# A helical minibinder against a Blautia ubiquitin-like domain

The starting design is a 93-residue minibinder that rests its first and third helices against a ubiquitin-like domain-containing protein from Blautia. Every structure and binding effect described here is computed, and none is measured.

Target sequence: MMGKILITLKVPSVEQKFDVLVPDFLPVKDVIPLMAEAVSELTRMMYVSSGAEVLCRDDPSEIFNGEYTLRDYGVADGEYLFLI

Starting design: SVIEMLIRPIKIVIEVIKWVIREGKRKGVKFSEKTKKLIKEFEELMKEFEKILEIYEKGEKTDEELIEMLQKLIKKAQELLLEIAQEIEKDAQ

A model of the two together, with the target as the first chain:
């Protein structure tokens, strides 16, 4: 058991989306920096993290509390999430 | 430009905050005093953003100064979004 799920991360600030494998067992506040780092790398450093990004479901439907996990929110493989 | 790339996410976060507030009202949530205070802070943030846009349009500050202002504002906007969403959720039960 890997504890990771494959999601599509939409990043409206750079108008791109990325398929990323993310841990579903960590608090969202700890996952967001990993996502931001991945997006920065994938965009050749065009994306610059603020350090205060927010993660939510489909545009927009549920703003994730950083103290809970993606598993707590029932996020499934193939789901769309927004990094804003 | 770098300036415009920083403006875009601020506009997005502002629109999401507006949506969160509208959704709370639509659902009949009675906003607490804490939530009302955060909404007032959001209104002040929108005024600050408009001032920065005017400064940029008029060329009154260097690019470096504008970048710093916008970087501070995006963090404040993102923090407000999370706080407002959480407080409205609390107000809803």
């Amino acid at each position: 058991m890997m504890g990771k799920i494959l999601i599509t991360l939409k990043v409206p600030s750079v108008e791109q989306k990325f398929d990323v494998l993310v841990p579903d067992f960590l608090p969202v506040k700890d996952v967001i920096p990993l996502m931001a780092e991945a997006v920065s790398e994938l965009t050749r450093m065009m994306y610059v993290s603020s350090g205060a990004e927010v993660l939510c479901r489909d545009d927009p439907s549920e703003i994730f509390n950083g103290e809970y996990t993606l598993r707590d929110y029932g996020v499934a493989d193939g789901e769309y999430l927004f990094l804003i | 430009s770098v300036i415009e790339m920083l403006i875009r996410p601020i506009k997005i976060v502002i629109e999401v905050i507006k949506w969160v507030i509208r959704e709370g009202k639509r659902k009949g949530v009675k906003f607490s005093e804490k939530t009302k205070k955060l909404i007032k802070e959001f209104e002040e943030l929108m005024k600050e953003f408009e001032k920065i846009l005017e400064i940029y349009e008029k060329g009154e500050k260097t690019d470096e100064e504008l970048i710093e202002m916008l970087q501070k504002l995006i963090k404040k906007a993102q923090e407000l979004l999370l706080e407002i969403a959480q407080e409205i959720e609390k107000d809803a039960q």

On the binder's helix 1, Met5 lies against target Met46, while Arg8, Pro9 and Ile12 gather around target Pro12 and Ser13. Further along, Val16, Trp19 and Val20 cover the target loop carrying Pro60, Ser61 and Ile63. On helix 3, Gln78 hydrogen-bonds to target Ser50 and the backbone of Ile84, Leu81 sits on target strand residues Val54 and Ile84, and Ala85 meets target Ile63.

Each variant is built on and compared with the incumbent, the best design so far.

## W19K and L82Q

The thing to know about W19K with L82Q is that the pair strengthens the predicted interaction. On helix 1, Trp19 lay against target Pro60 and Ser61. Lysine keeps the Ser61 contact and forms a salt bridge with target Asp58. On helix 3, Gln82 only grazes the target, as leucine did. Charge pairing may contribute, but neither substitution is isolated. Both enter the incumbent.

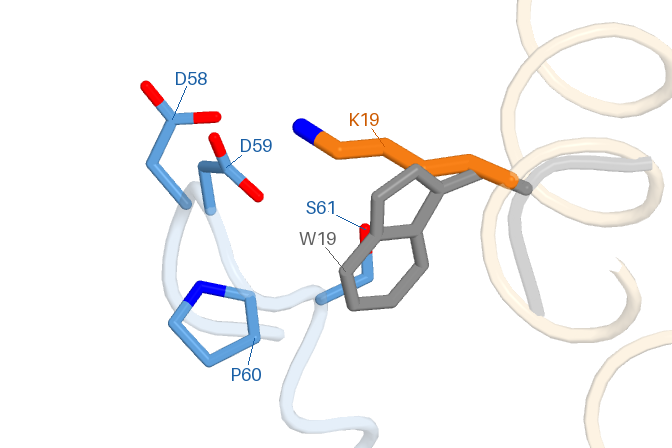
W19K beside target Asp58, Asp59, Pro60 and Ser61, with the old side chain gray, the new one orange and target residues blue. Throughout, dashed lines are the polar contacts of just the one model drawn; the text follows the consensus of the predictions, so the two can differ.

## E79V

For the E79V variant, the modelled strength of binding persists. Glutamate and valine alike only brush target Ala52 from helix 3, so this position seems to offer little. The binder's Lys19 loses its salt bridge without evident cost. Glu79 stays.

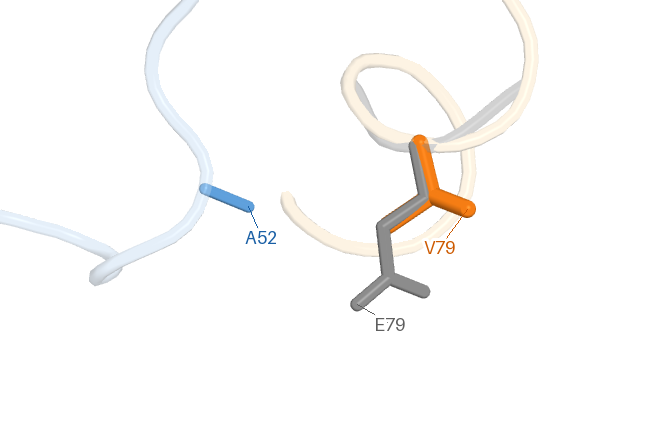
E79V beside target Ala52.

## Q78M and A85V

With Q78M and A85V, predicted affinity decreases sharply. No reliable binding pose emerges, so the new contacts are unknown. Methionine cannot reproduce Gln78's hydrogen bonds to target Ser50 and Ile84, and valine adds bulk where Ala85 met target Ile63. Either could be responsible, and both are dropped.

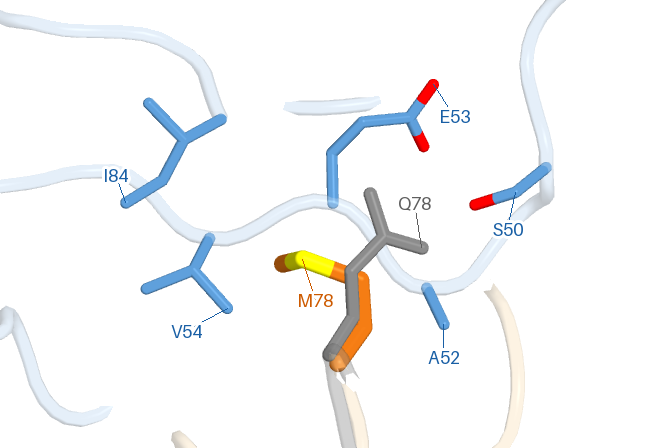
Q78M, laid onto the earlier design's pose, near target Ser50, Ala52 and Ile84.

## K19T

K19T weakens the computed interaction. Threonine makes no lasting contact where lysine reached target Asp58 and Ser61, and binder Ile12 slips off target Ile84. The new side chain is probably too short to reach the loop. Lys19 stays.

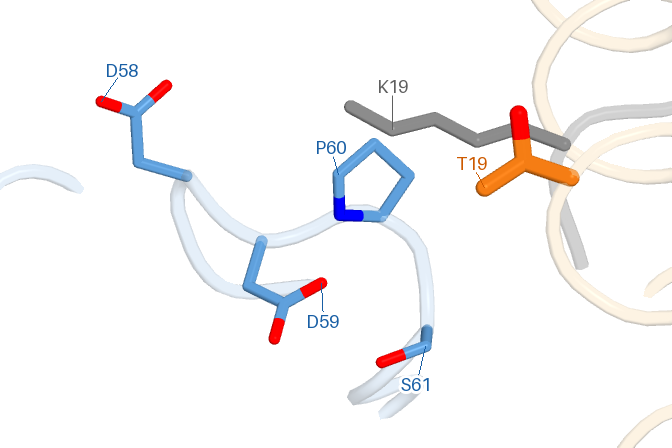
K19T near target Asp58 and Ser61.

## K19F

For the K19F variant, the expected strength of binding shrinks. Phenylalanine settles on target Pro60, as does binder Val16, but lysine's contacts with Asp58 and Ser61 go. A purely nonpolar ring may be a poor match for this acidic, polar loop. The incumbent stands.

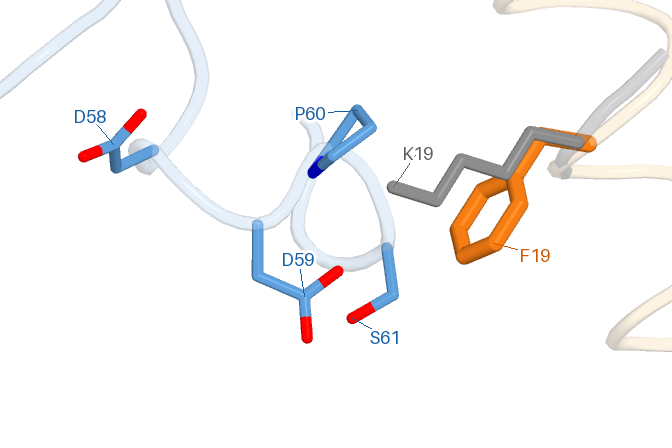
K19F beside target Asp58, Pro60 and Ser61.

## K19M and E23R

The K19M and E23R variant's predicted affinity decreases. Met19 loses the salt bridge and only skims target Ser61. One helical turn along, Arg23 hydrogen-bonds to the backbone of target Pro60, where glutamate had no stable contact. That bond apparently cannot offset the losses, which include binder Ile12's contact with target Ile84. Neither substitution is kept.

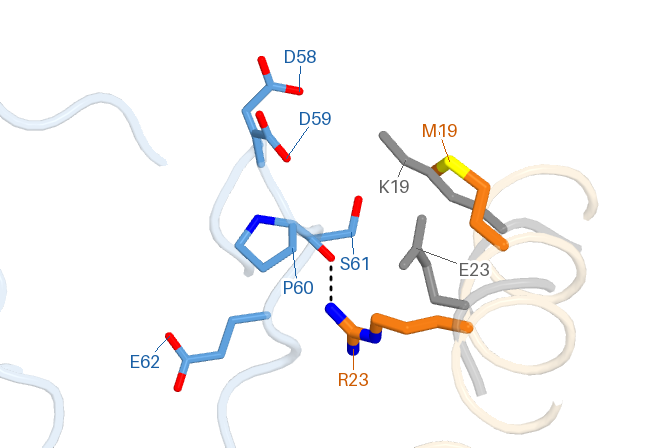
K19M and E23R along the target loop from Asp58 to Glu62.

## K19L and E79K

Together, K19L and E79K greatly weaken the modelled interaction. Leu19 has no consistent hold on the target, and Lys79 remains at the fringe of target Ala52. Binder Lys75 picks up target Ser50, while Gln78 stops packing against target Ile84. These shifts do not clearly explain so large a drop. Both substitutions are discarded.

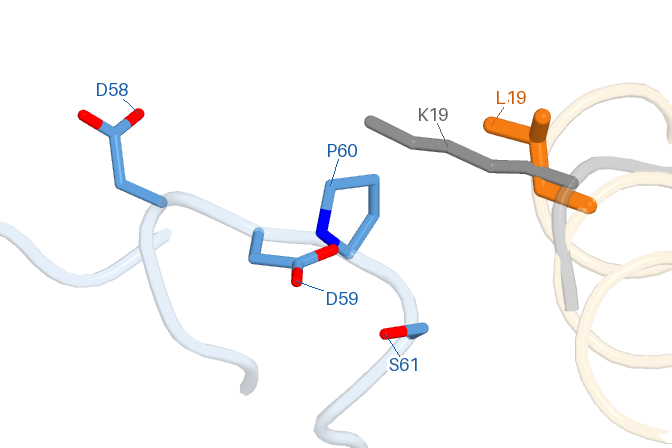
K19L near target Asp58 and Ser61.

## P9H

For the P9H variant, the computed strength of binding grows. Histidine sits against target Ser13 as proline did, and binder Met5 gains target Val14. Proline lacks the backbone NH that a helix uses for hydrogen bonding, so replacing it may regularize helix 1, while the larger ring offers more packing surface.

Binder Lys19 loses its salt bridge and now rests on target Pro60, which suggests that the bridge is dispensable. His9 joins the incumbent.

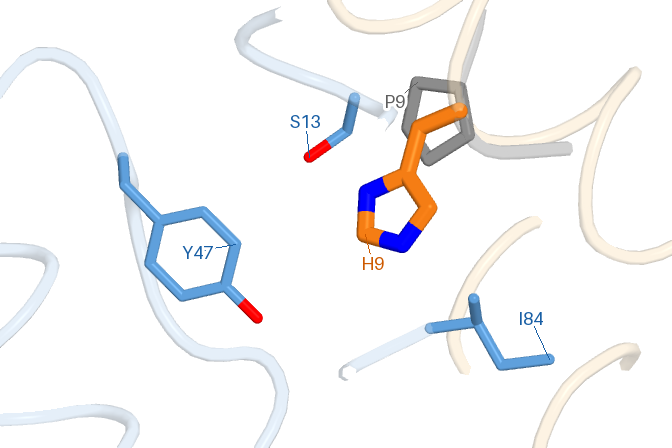
P9H beside target Ser13, Tyr47 and Ile84.

## V2L, M5W and Q78A

With V2L, M5W and Q78A, expected affinity falls steeply. The variant has no dependable pose. In the incumbent, Val2 brushes target Met46, and Met5 fits against Val14 and Met46. Tryptophan could crowd that site, while alanine removes Gln78's hydrogen-bonding group. The effects cannot be separated, and the incumbent stands.

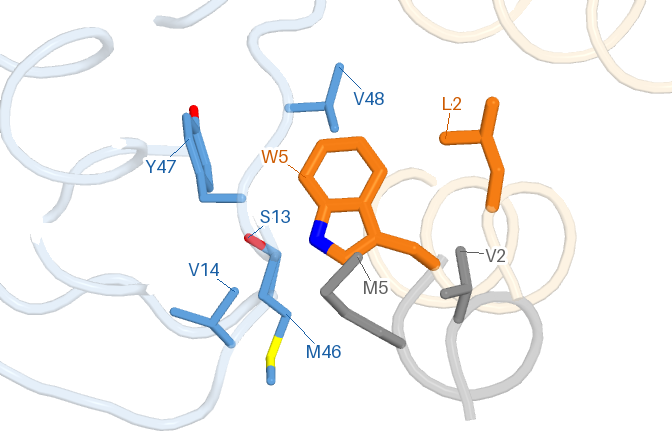
M5W and V2L near target Val14 and Met46.

## K27R and Q78M

K27R with Q78M weakens the predicted interaction by a wide margin. Neither lysine nor arginine at binder position 27 holds on to the target. Met78 lies against target Ala52, Glu53, Val54 and Ile84, but lacks the hydrogen bonds to Ser50 and the Ile84 backbone. Helix 1 contacts also rearrange.

Every variant that replaces Gln78 fares much worse. None changes it alone, but the pattern suggests that nonpolar packing cannot stand in for its amide. Both substitutions are dropped.

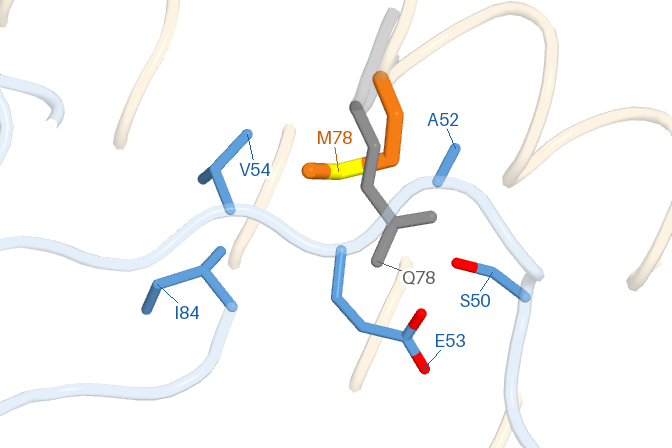
Q78M among target Ser50, Ala52, Glu53, Val54 and Ile84.

## I17T, K19Y and E60L

For the variant carrying I17T, K19Y and E60L, the modelled strength of binding holds about level. Binder positions 17, on helix 1, and 60, in a loop, stay clear of the target. Tyr19 trades lysine's contact with target Pro60 for one with Ser61. Binder His9 gains target Ile84 as Leu81 loses it, so the exchanges may cancel. Nothing is carried forward.

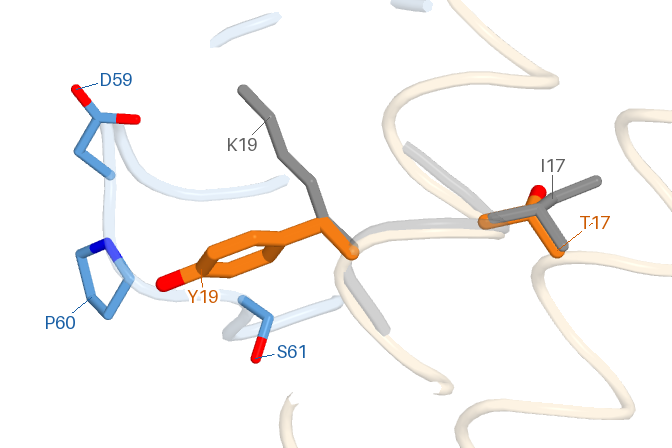
K19Y and I17T, with target Asp59, Pro60 and Ser61.

## I14S

The I14S variant's predicted affinity is essentially maintained. Neither side chain at this helix 1 position engages the target. Elsewhere, binder His9 and Val13 reach target Ile84, and Lys19 hydrogen-bonds to the target's Asp58 backbone, without a clear benefit. Ile14 stays.

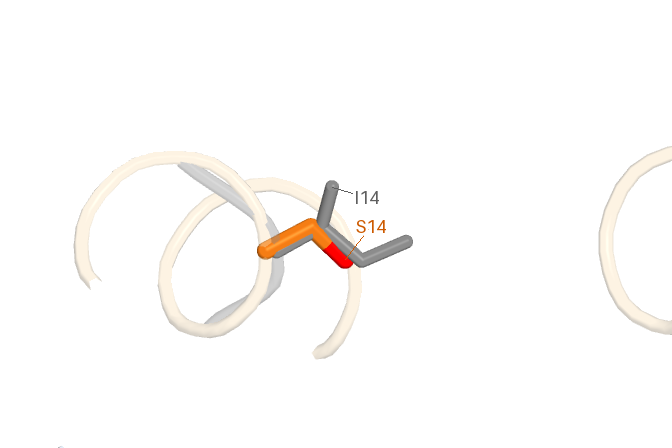
I14S, with no target residue close enough to be drawn.

## K19D and A85Q

The combination of K19D and A85Q weakens the computed interaction. Asp19 leaves target Pro60 and sits at the edge of Asp59, where like charges probably repel. Gln85 meets target Ile63 as alanine did, but binder Val20 loses that residue and Leu81 loses target Ile84. Either substitution could be at fault, and neither is kept.

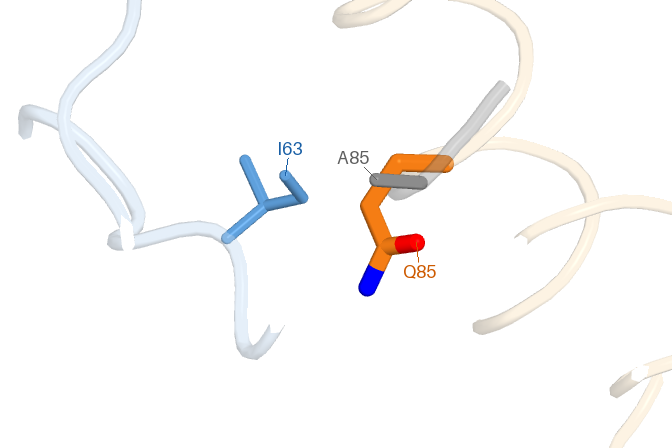
A85Q beside target Ile63.

## L81M

For the L81M variant, the expected strength of binding shrinks. Methionine touches the same nonpolar target residues as leucine: Val54, Ile63 and Ile84. Binder Met5 gains contacts, but Val16 comes off target Ile84 and Val20 off Ile63. Branched leucine may fit this patch better than flexible methionine and help seat the neighboring helix. Leu81 stays.

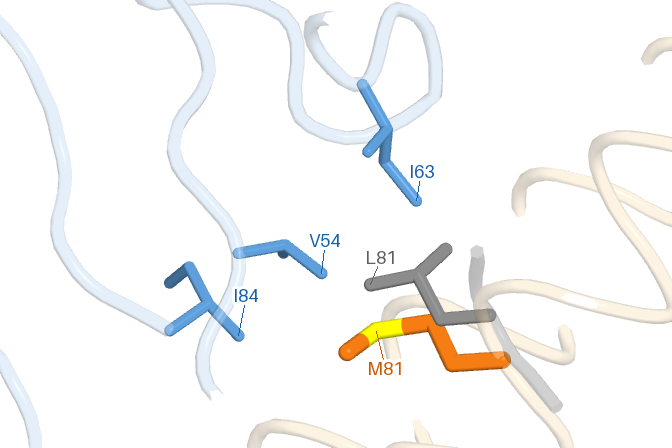
L81M against target Val54, Ile63 and Ile84.

## K19Y, Q71L and Q82Y

With K19Y, Q71L and Q82Y, predicted affinity increases. Tyr19 lies across target Pro60 and Ser61 and hydrogen-bonds to Asp59. On helix 3, Leu71 settles against target Val48 and Ser50, where glutamine only grazed Val48. Tyr82 replaces another glancing contact, covering target Val54, Ile63 and Asn65 and hydrogen-bonding to Asn65 and the Gly66 backbone.

Tyrosine plausibly suits both loop sites because it pairs a broad ring with a polar tip. No substitution can take sole credit, however, and K19Y also appeared in a neutral variant. All three enter the incumbent.

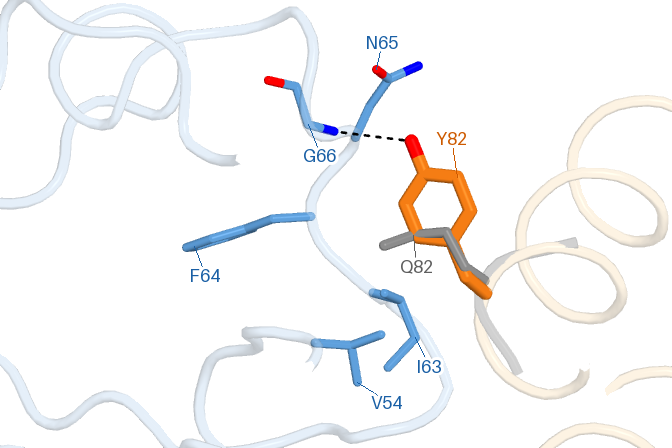
Q82Y beside target Val54, Ile63, Asn65 and Gly66.

## M5V and L71A

M5V with L71A leaves the modelled interaction about where it was. Met5 spanned target Ser13, Val14, Met46, Tyr47 and Val48, whereas valine keeps only Met46. Ala71 loses target Ser50 and only brushes Val48.

New contacts may compensate: binder Val2 meets target Met46, Leu6 meets target Val48, and Lys27 forms a salt bridge with target Glu62. The incumbent stands.

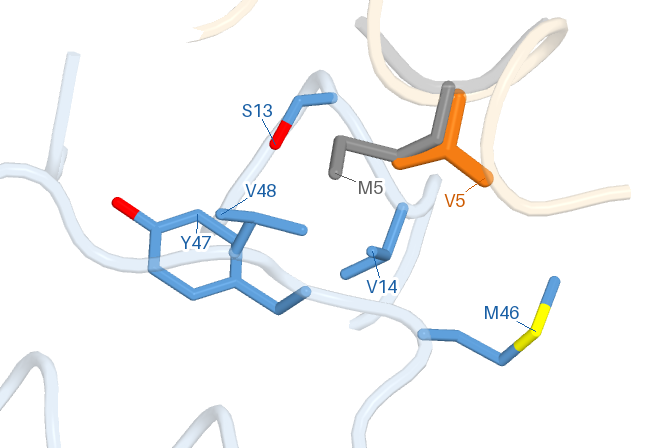
M5V near target Ser13, Val14, Met46, Tyr47 and Val48.

## The final design

The best design overall comes from the K19Y, Q71L and Q82Y variant. Relative to the start, it carries P9H, W19Y, Q71L and L82Y. It is predicted to bind far better, and its interface is modelled with confidence.

Final sequence: SVIEMLIRHIKIVIEVIKYVIREGKRKGVKFSEKTKKLIKEFEELMKEFEKILEIYEKGEKTDEELIEMLLKLIKKAQELLYEIAQEIEKDAQ

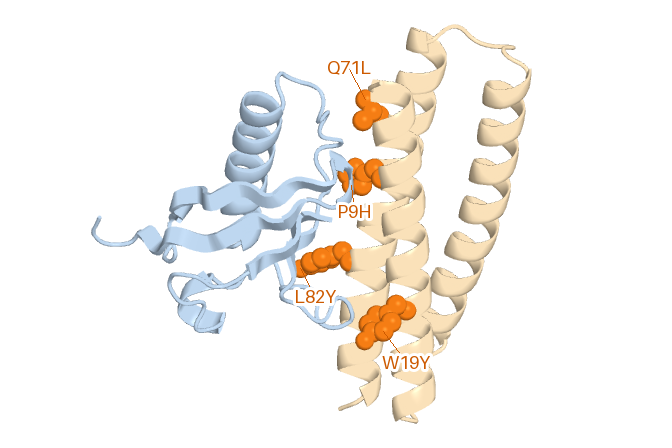
The whole final complex, with the target pale blue, the binder pale orange and side chains that differ from the start as orange spheres.

## What this target wants from a binder

On helix 3, the predictions favor a hydrogen-bonding glutamine at 78, facing target Ser50 and the Ile84 backbone, and leucine at 81 on the nonpolar patch around target Val54 and Ile63. They also favor tyrosine at 82, reaching target Asn65 and Gly66, although that evidence comes from a combined variant. Small Ala85 is the safer choice against target Ile63.

On helix 1, they favor histidine over proline at 9, with binder Arg8 and Ile12 retained around target Ser13. Position 19 appears to suit a long side chain with a polar end, lysine or tyrosine, facing the target's Asp58 to Ser61 stretch. Binder positions 5 and 71 tolerate smaller nonpolar residues when changed together.

The predictions argue against replacing Gln78, against methionine at 81, and against short, acidic or purely nonpolar residues at 19. Substitutions at binder positions with little or no target contact, such as I14S and E79V, bring no predicted gain.